Engineer: What is the target, and where does the binder sit on it?

Analyst: It is a hydrogenase maturation protease from Candidatus Edwardsbacteria. The site is a largely hydrophobic patch formed by helices and a neighbouring loop, with charged residues at its rim. All structures and changes in binding discussed here are computed, and none is measured.

Engineer: Here are the sequences.

Target: MSEKAKTLILGMGNAIASDDAIGLIIAEQIKQDPKFTGIDVETIESGGLAILESLQGYHSAIIIDSIKTGLRRPGEIIRFRPEDFDCTQRSAGVHDVGFFTSLKLGRKLNMKIPERIEIIAVEILENRRVSEDITPEVRAAIDPVIEMIKGMV

Starting binder, a 66-residue minibinder: MPLSDMSEERRREVAEILEEAAELVSNDLAFVEASFRESGGPEEYLRRFARRVAWLLRKIIEFINQ

This is the structural model for those sequences.
């Protein structure tokens, strides 16, 4: 049992942009799941400054988000770390430039940024229209993502 | 501490931090603007955004004064 490892589960997205809400939806389900009792779970809709603030003080973080690579089917799940992805502005992204800029800046400023950050991203198509509904293929990713996260905490 | 006492290397480092901070603030502001139509209170979002900008500026000042 690690009493010193503090993990944040952070769901990111836009609640009114259809499949771009998937990270928020998954995080809200995790908040209500008794198997995650005692683990901090947050949702965030703002950009990289808010991410930087949310990460403060955690040893590790699991970030749940969407990604639009165009290289995978919608609903496919991609697990990676920031260092495994080219984090320049040329990469498709985990809500883009703001996230990677915030990590870089936080480290330059000697902020307490988690040593281990894992990103679980669900492939989506571009936003189709303003909607609170997600597509069936992206919805099908919810349970597999939650099971993956159970194995990580 | 007068800025004129900084080495050229330190001045470049501070300039890079300020540029990155400006980019981050600008990106978050765009999110706040996009959220106005869908939030229950634009005042709350603006207040959080302003607090975070002030927080970031304090962190940069601490860095400069090290």
């Amino acid at each position: 049992m690690s009493e010193k490892a503090k993990t944040l589960i952070l769901g990111m997205g836009n609640a009114i942009a259809s499949d771009d809400a998937i990270g928020l939806i998954i995080a809200e389900q995790i908040k209500q799941d008794p198997k995650f009792t005692g683990i901090d779970v947050e949702t965030i809709e703002s950009g990289g400054l808010a991410i930087l603030e949310s990460l403060q003080g955690y040893h590790s973080a699991i970030i749940i988000d969407s990604i639009k690579t165009g290289l995978r089917r919608p609903g496919e799940i991609i697990r990676f770390r920031p260092e495994d992805f080219d984090c320049t502005q040329r990469s498709a992204g985990v809500h883009d430039v703001g996230f990677f800029t915030s990590l870089k800046l936080g480290r330059k400023l000697n902020m307490k940024i988690p040593e281990r950050i894992e990103i679980i991203a669900v492939e989506i198509l571009e936003n189709r229209r303003v909607s609170e509904d997600i597509t069936p293929e992206v919805r099908a990713a919810i349970d597999p993502v939650i099971e993956m996260i159970k194995g990580m905490v | 501490m007068p800025l004129s006492d900084m080495s050229e290397e330190r001045r470049r480092e501070v300039a890079e931090i300020l540029e990155e901070a400006a980019e981050l603030v600008s990106n978050d502001l765009a999110f706040v603007e996009a959220s106005f139509r869908e939030s229950g209170g634009p005042e709350e979002y603006l207040r959080r955004f302003a607090r975070r900008v002030a927080w970031l500026l304090r962190k940069i000042i601490e860095f400069i004064n090290q």

How do they meet?

Analyst: The binder presents two helices. Between them they cover the target's Leu49, Leu105, Leu109 and Met111, and form salt bridges to its Glu53, Lys104 and Lys108. Each round mutates the best design so far, the template, and is judged against it.

Engineer: The first round is L56K. What does that leucine do?

Analyst: Leu56, on the binder's second helix, lies against the target's Leu49 and Leu105. The mutant is predicted to bind much more weakly, and no reliable bound arrangement emerges. Burying a charge between leucines is probably too costly. The starting design stays.

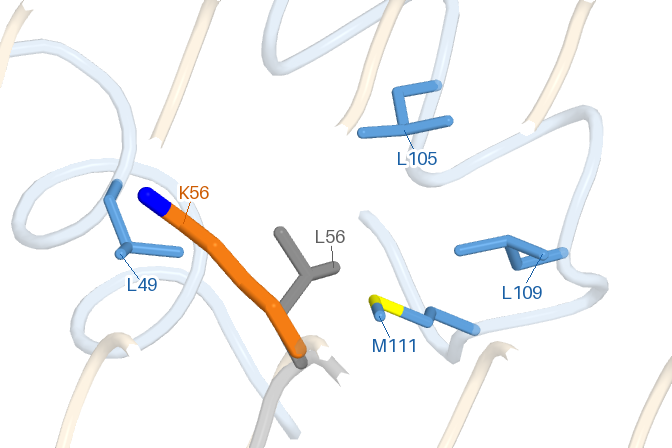
L56K laid onto the earlier design's pose near the target's Leu49 and Leu105, with the old side chain gray, the new one orange and target residues blue. Only one of the repeated predictions is pictured each time, with dashes for its possible hydrogen bonds; the description keeps to bonds found in a majority of the models.

Engineer: What about F31L?

Analyst: Phe31, on the first helix, rests on the target's Ser46. With leucine the design is predicted to bind more tightly, and it becomes the template. Leu31 only grazes the target's Ser46 and Gly47, but the binder's Tyr45 and Phe49 now reach the target's Glu45 and Leu49, respectively, while some other contacts lapse. Removing the ring may let the helices settle differently.

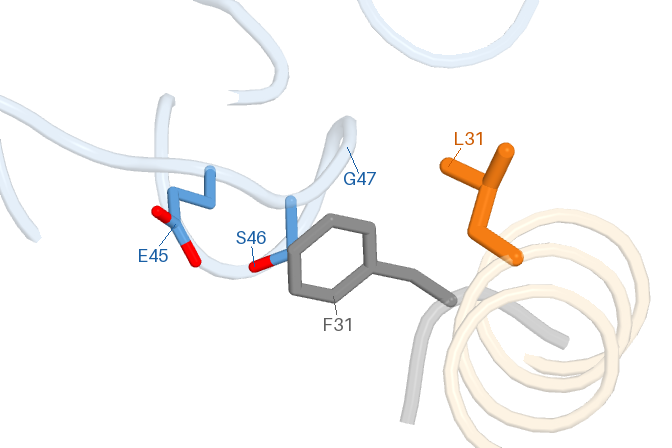
F31L beside the target's Glu45, Ser46 and Gly47.

Engineer: And L24W, on the same helix?

Analyst: Leu24 nestles among the target's Gly48, Leu49, Gly98 and Ser102. Predicted binding is much weaker with tryptophan. The ring reaches the target's Leu52 and Leu105, but the binder's Asp28 loses its packing and backbone hydrogen bond with the target's Leu49. Tryptophan seems too large to fit without disturbing its neighbours.

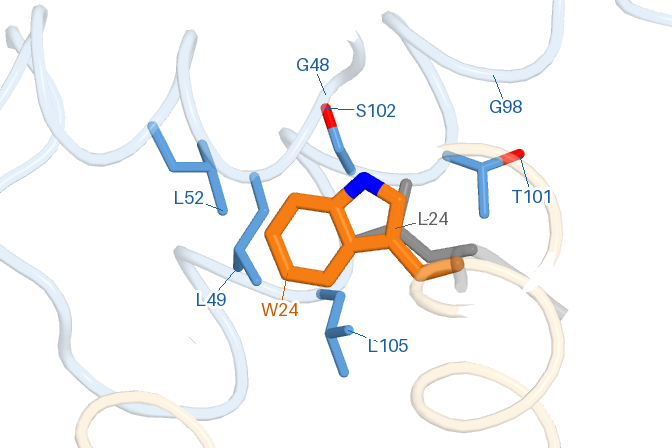
L24W among the target's Gly48, Leu49, Leu52, Ser102 and Leu105.

Engineer: What happens with R10K?

Analyst: Arg10, early in the first helix, has no lasting contact with the target. The prediction is essentially unchanged. Lysine keeps the charge and also stays clear of the interface, so the template keeps Arg10.

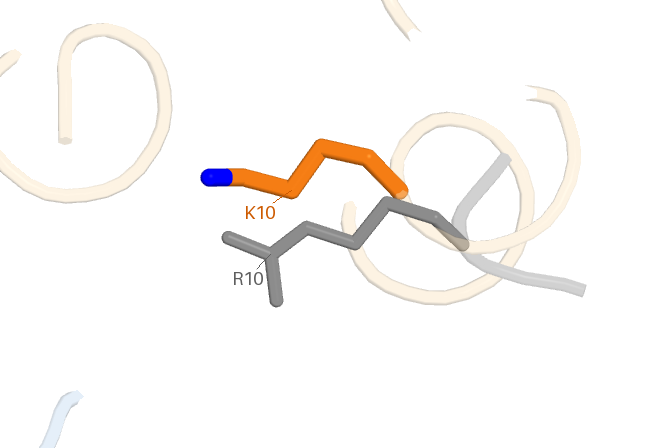
R10K, with no target residue near enough to be drawn.

Engineer: Next is R52Y.

Analyst: Arg52, on the second helix, lies across the target's Leu49 and Ala50 and forms a salt bridge with its Glu53. This variant is predicted to bind more weakly. Tyrosine touches the same residues without the charge pairing, and the binder's Ile17 and Tyr45 lose contacts with the target's Leu105 and Glu45. The missing charge may contribute, as may the fit of a rigid ring.

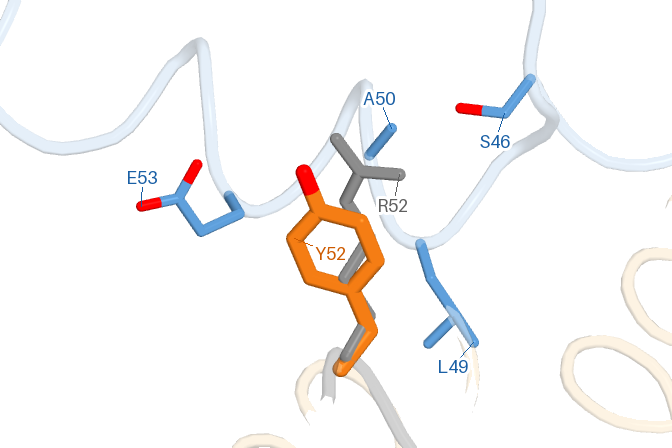
R52Y near the target's Leu49, Ala50 and Glu53.

Engineer: How does its neighbour take V53P?

Analyst: The binder's Val53 just brushes the target's Leu49. With proline, the design is predicted to bind far more weakly and has no dependable placement. Proline cannot donate a backbone hydrogen bond, so it probably distorts the second helix, which carries much of the interface.

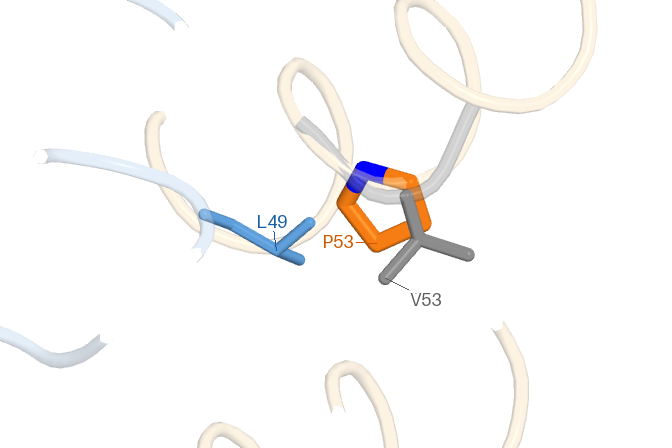
V53P near the target's Leu49.

Engineer: What does S39D do?

Analyst: Ser39, at the end of the first helix, is in faint contact with the target's Ile16. The design is predicted to bind about as well as before. Aspartate makes no stable contact, so little seems to be gained or lost, and Ser39 stays.

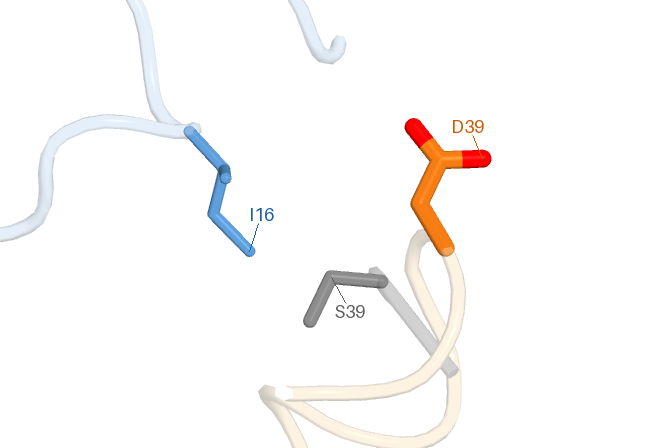
S39D near the target's Ile16.

Engineer: Then comes I60K.

Analyst: Ile60, on the second helix, presses against the target's Leu109. The lysine variant is predicted to bind much more weakly, with no trustworthy complex. As at binder position 56, the likely problem is a charge placed against a hydrophobic surface.

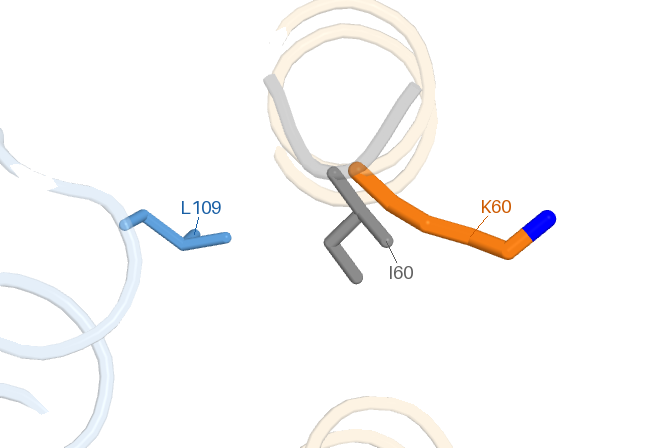
I60K opposite the target's Leu109.

Engineer: What about D28L, back on the first helix?

Analyst: Asp28 sits against the target's Gly47 and Leu49 and hydrogen-bonds to the backbone of its Gly48 and Leu49. Much weaker binding is predicted, and the binder's position becomes uncertain. Backbone NH groups at the start of a helix need acceptors, and leucine would probably cover them without supplying one.

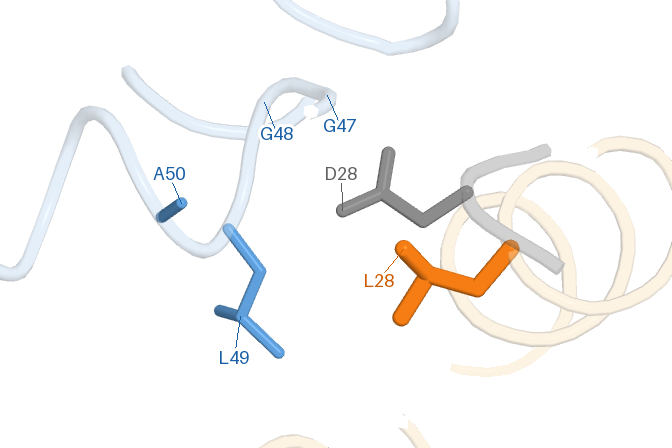
D28L beside the target's Gly47, Gly48, Leu49 and Ala50.

Engineer: And F49L?

Analyst: The binder's Phe49, on the second helix, leans on the target's Leu49. This mutant is predicted to bind more weakly. The shorter side chain hardly reaches that leucine, and a new contact between the binder's Glu38 and the target's Val130 apparently does not compensate. The ring's reach seems useful here.

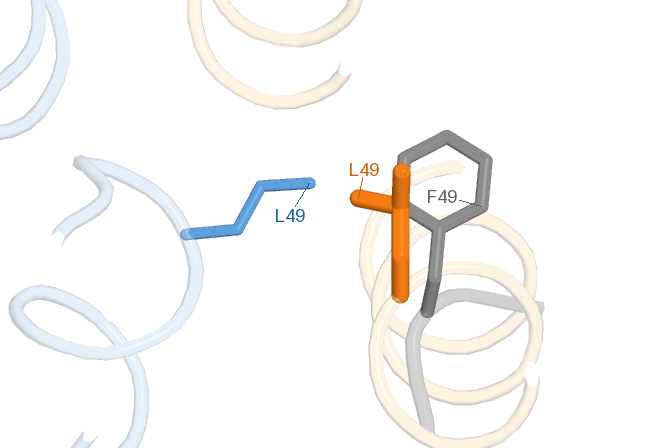
The binder's F49L opposite the target's Leu49.

Engineer: The next round combines A21I + D28G + F63R.

Analyst: On the first helix, Ala21 lightly touches the target's Leu105, and Asp28 makes those backbone hydrogen bonds. On the second, Phe63 rests on the target's Leu109. The combination is predicted to bind far more weakly, with no credible docked structure. Isoleucine could crowd the interface, glycine removes the acceptor, and arginine brings charge to a leucine, but their effects cannot be separated.

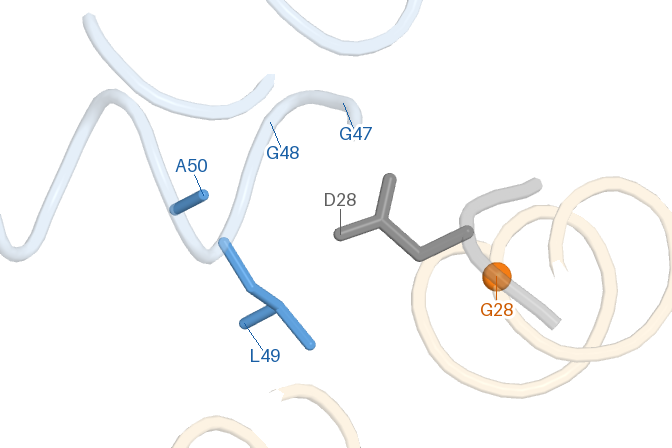
D28G laid onto the earlier design's pose, beside the target's Gly47, Gly48, Leu49 and Ala50.

Engineer: What does L24N do?

Analyst: The template still has Leu24 among the target's Gly48, Leu49, Gly98 and Ser102. Predicted binding is about the same. Asparagine hydrogen-bonds to the side chain and backbone of the target's Ser102 and touches its Leu49, Thr101 and Leu105. Those bonds may offset packing lost by the binder's Ile17 and Phe49. Taken with the tryptophan result, this suggests size matters more here than polarity. Leu24 is retained.

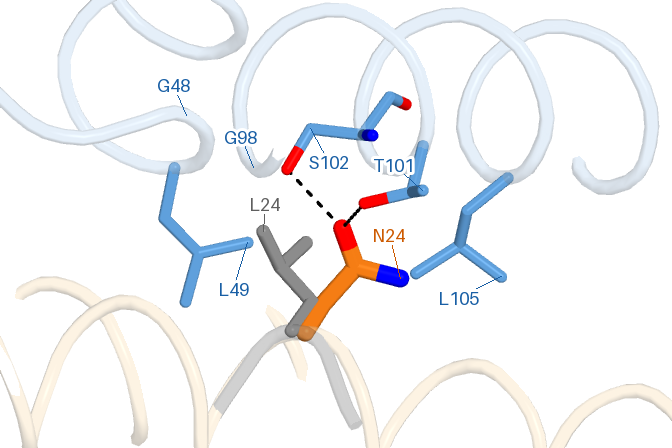
L24N among the target's Leu49, Thr101, Ser102 and Leu105.

Engineer: How about E20L?

Analyst: Glu20, on the first helix, lies against the target's Lys108 and forms a salt bridge with it. The leucine variant is predicted to bind more tightly and becomes the template. Leu20 contacts the target's Thr101, Lys104, Leu105 and Lys108, and the binder's Glu23 gains packing and a hydrogen bond with that threonine. Lysines have long hydrocarbon stems, and covering these and the nearby leucine is probably worth more than an exposed salt bridge.

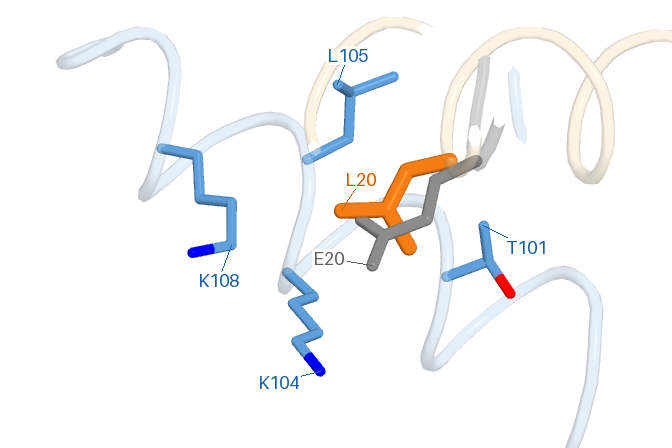
E20L beside the target's Thr101, Lys104, Leu105 and Lys108.

Engineer: One helical turn away, there is I17F.

Analyst: The binder's Ile17 fits against the target's Leu105, Lys108 and Leu109. With phenylalanine it is predicted to bind much more weakly. The ring keeps the latter two contacts but loses Leu105, and the binder's Glu23 loses its hydrogen bond to the target's Thr101. The flat, larger side chain may shift the helix out of place.

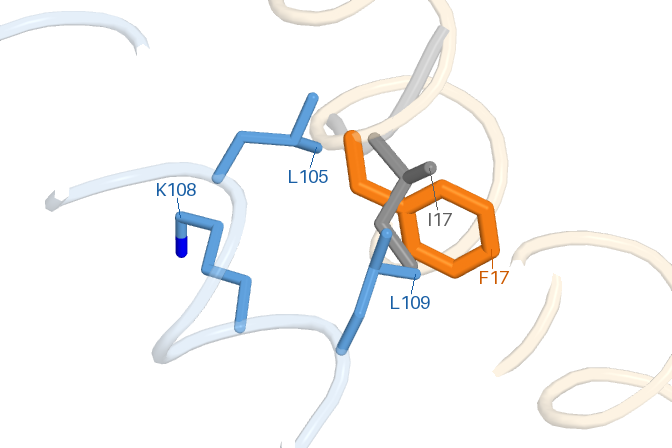
I17F against the target's Leu105, Lys108 and Leu109.

Engineer: What happens with R52L?

Analyst: Arg52 still covers the target's Leu49 and Ala50 and pairs with its Glu53. There is no clear change in predicted binding. Leucine touches the same residues without the salt bridge, while the binder's Tyr45 gains a hydrogen bond to the target's Glu45, perhaps compensating. So lost charge alone is unlikely to explain the earlier tyrosine result. The template keeps Arg52.

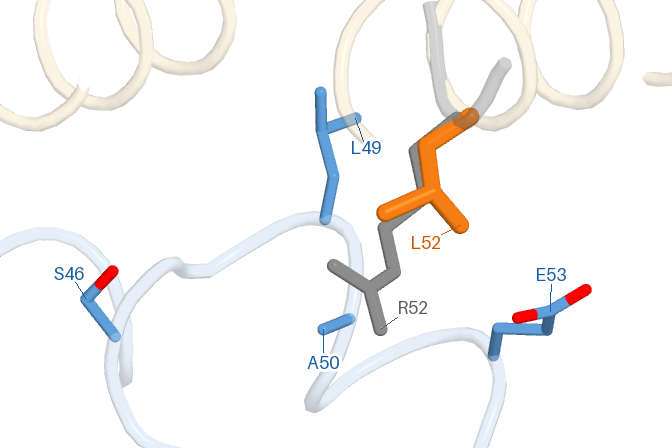
R52L near the target's Leu49, Ala50 and Glu53.

Engineer: Now L31I + A34R + I64A.

Analyst: On the first helix, Leu31 skims the target's Gly47. Neither Ala34, further along, nor Ile64, near the end of the second helix, has a persistent target contact. This design is predicted to bind more tightly, and all three mutations enter the template.

Ile31 packs against the target's Ser46 and His95, Arg34 forms a salt bridge with its Glu126, and Ala64 stays off the interface. The binder's Ser35, Ser39 and Gly41 backbone also hydrogen-bond to the target's Asn14, though the bond from the binder's Glu23 to the target's Thr101 goes. Extending the interface onto these loops plausibly helps, but no single mutation can be credited.

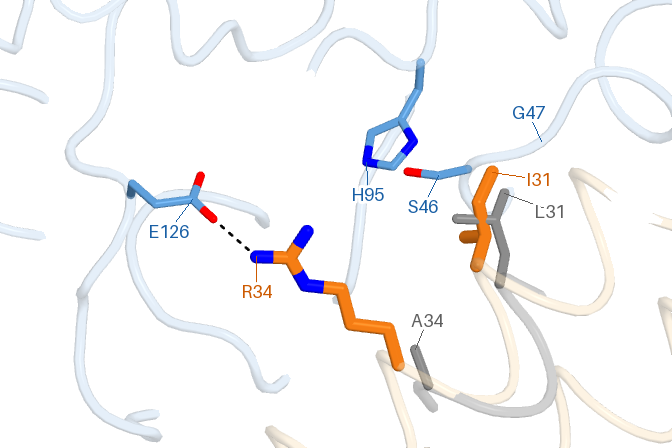
L31I + A34R with the target's Ser46, Gly47, His95 and Glu126.

Engineer: What does R52L do on this template?

Analyst: Here Arg52 forms salt bridges with both Glu45 and Glu53 of the target, besides covering its Leu49 and Ala50. This time the mutant is predicted to bind more weakly. Leucine keeps the packing but neither bridge. The binder's Arg34 also loses the target's Glu126, and its Ser35 and Ser39 lose the target's Asn14, despite some gains around the target's Thr101 and Glu45. Arginine now seems to support a wider network, so a once neutral mutation has a cost.

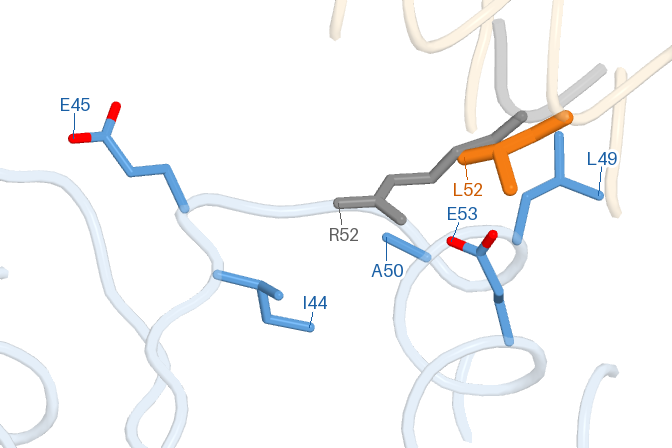
R52L near the target's Glu45, Leu49, Ala50 and Glu53.

Engineer: And R52K + V53N + L56F?

Analyst: These all lie on the second helix. Arg52 bridges the target's two glutamates, Val53 grazes its Leu49, and Leu56 sits on its Leu49 and Leu105. Together the mutations are predicted to weaken binding greatly, leaving no convincing bound arrangement. Lysine has less reach than arginine, asparagine is polar and less suited to a helix, and phenylalanine may be too bulky. Any or all could be responsible.

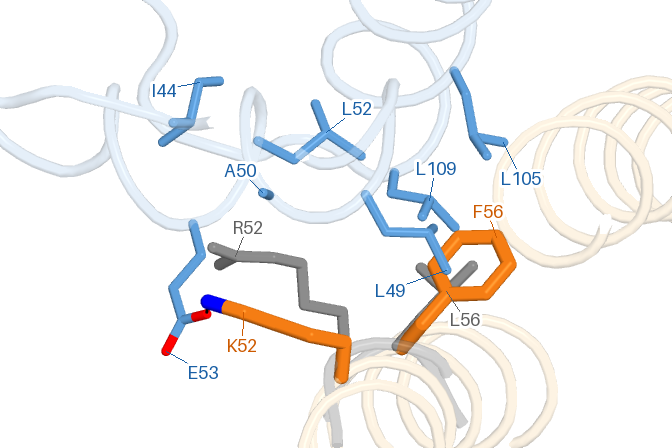
R52K + L56F near the target's Leu49, Ala50, Glu53 and Leu105.

Engineer: What about D28N?

Analyst: Asp28 still touches the target's Gly47 and Leu49 and bonds to the backbone of its Gly48 and Leu49. The variant is predicted to bind about equally well. Asparagine preserves those contacts, which, given the leucine result, suggests the position needs an acceptor rather than a negative charge. Asp28 stays.

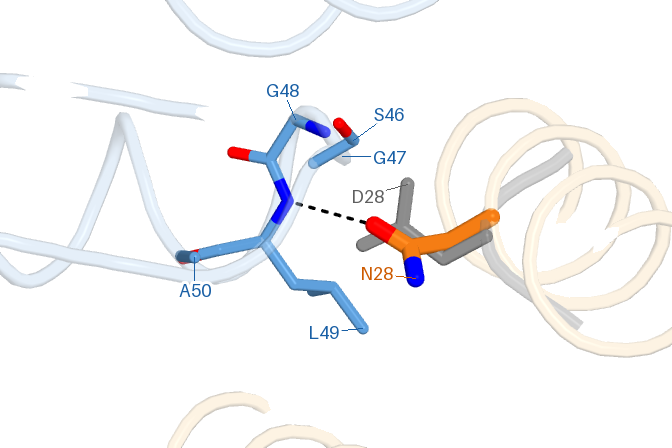
D28N beside the target's Gly47, Gly48 and Leu49.

Engineer: Which design is best overall?

Analyst: The one that differs from the start by E20L + F31I + A34R + I64A, with position 31 having passed through leucine. It is predicted to bind much more tightly than the starting binder, and its interface is modelled with confidence.

Final binder: MPLSDMSEERRREVAEILELAAELVSNDLAIVERSFRESGGPEEYLRRFARRVAWLLRKIIEFANQ

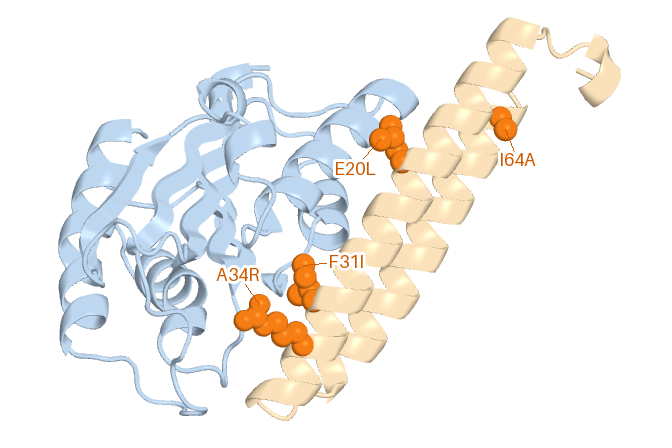
The final complex, with the target pale blue, the binder pale orange and side chains that differ from the start as orange spheres.

Engineer: So what does this target want from a binder?

Analyst: The predictions favor well-fitted hydrophobic side chains over the target's Leu49, Leu105 and Leu109. The binder's Ile17, Leu20, Phe49, Leu56 and Ile60 supply these, with Trp55 and Phe63 alongside, though those two are never changed alone. Position 24 suits a medium-sized residue, either leucine or hydrogen-bonding asparagine, and position 28 a small acceptor, aspartate or asparagine, for the target's backbone at Gly48 and Leu49.

At the rim, they favor the binder's Arg52 when it can pair with both Glu45 and Glu53 of the target. They also favor an aliphatic residue at binder position 31. The best design couples this with Arg34 reaching the target's Glu126 and hydrogen bonds to its Asn14, whose separate worth is unknown.

They argue against lysine at binder positions 56 and 60, large rings at 17 and 24, tyrosine at 52, leucine at 28 or 49, and proline within the second helix.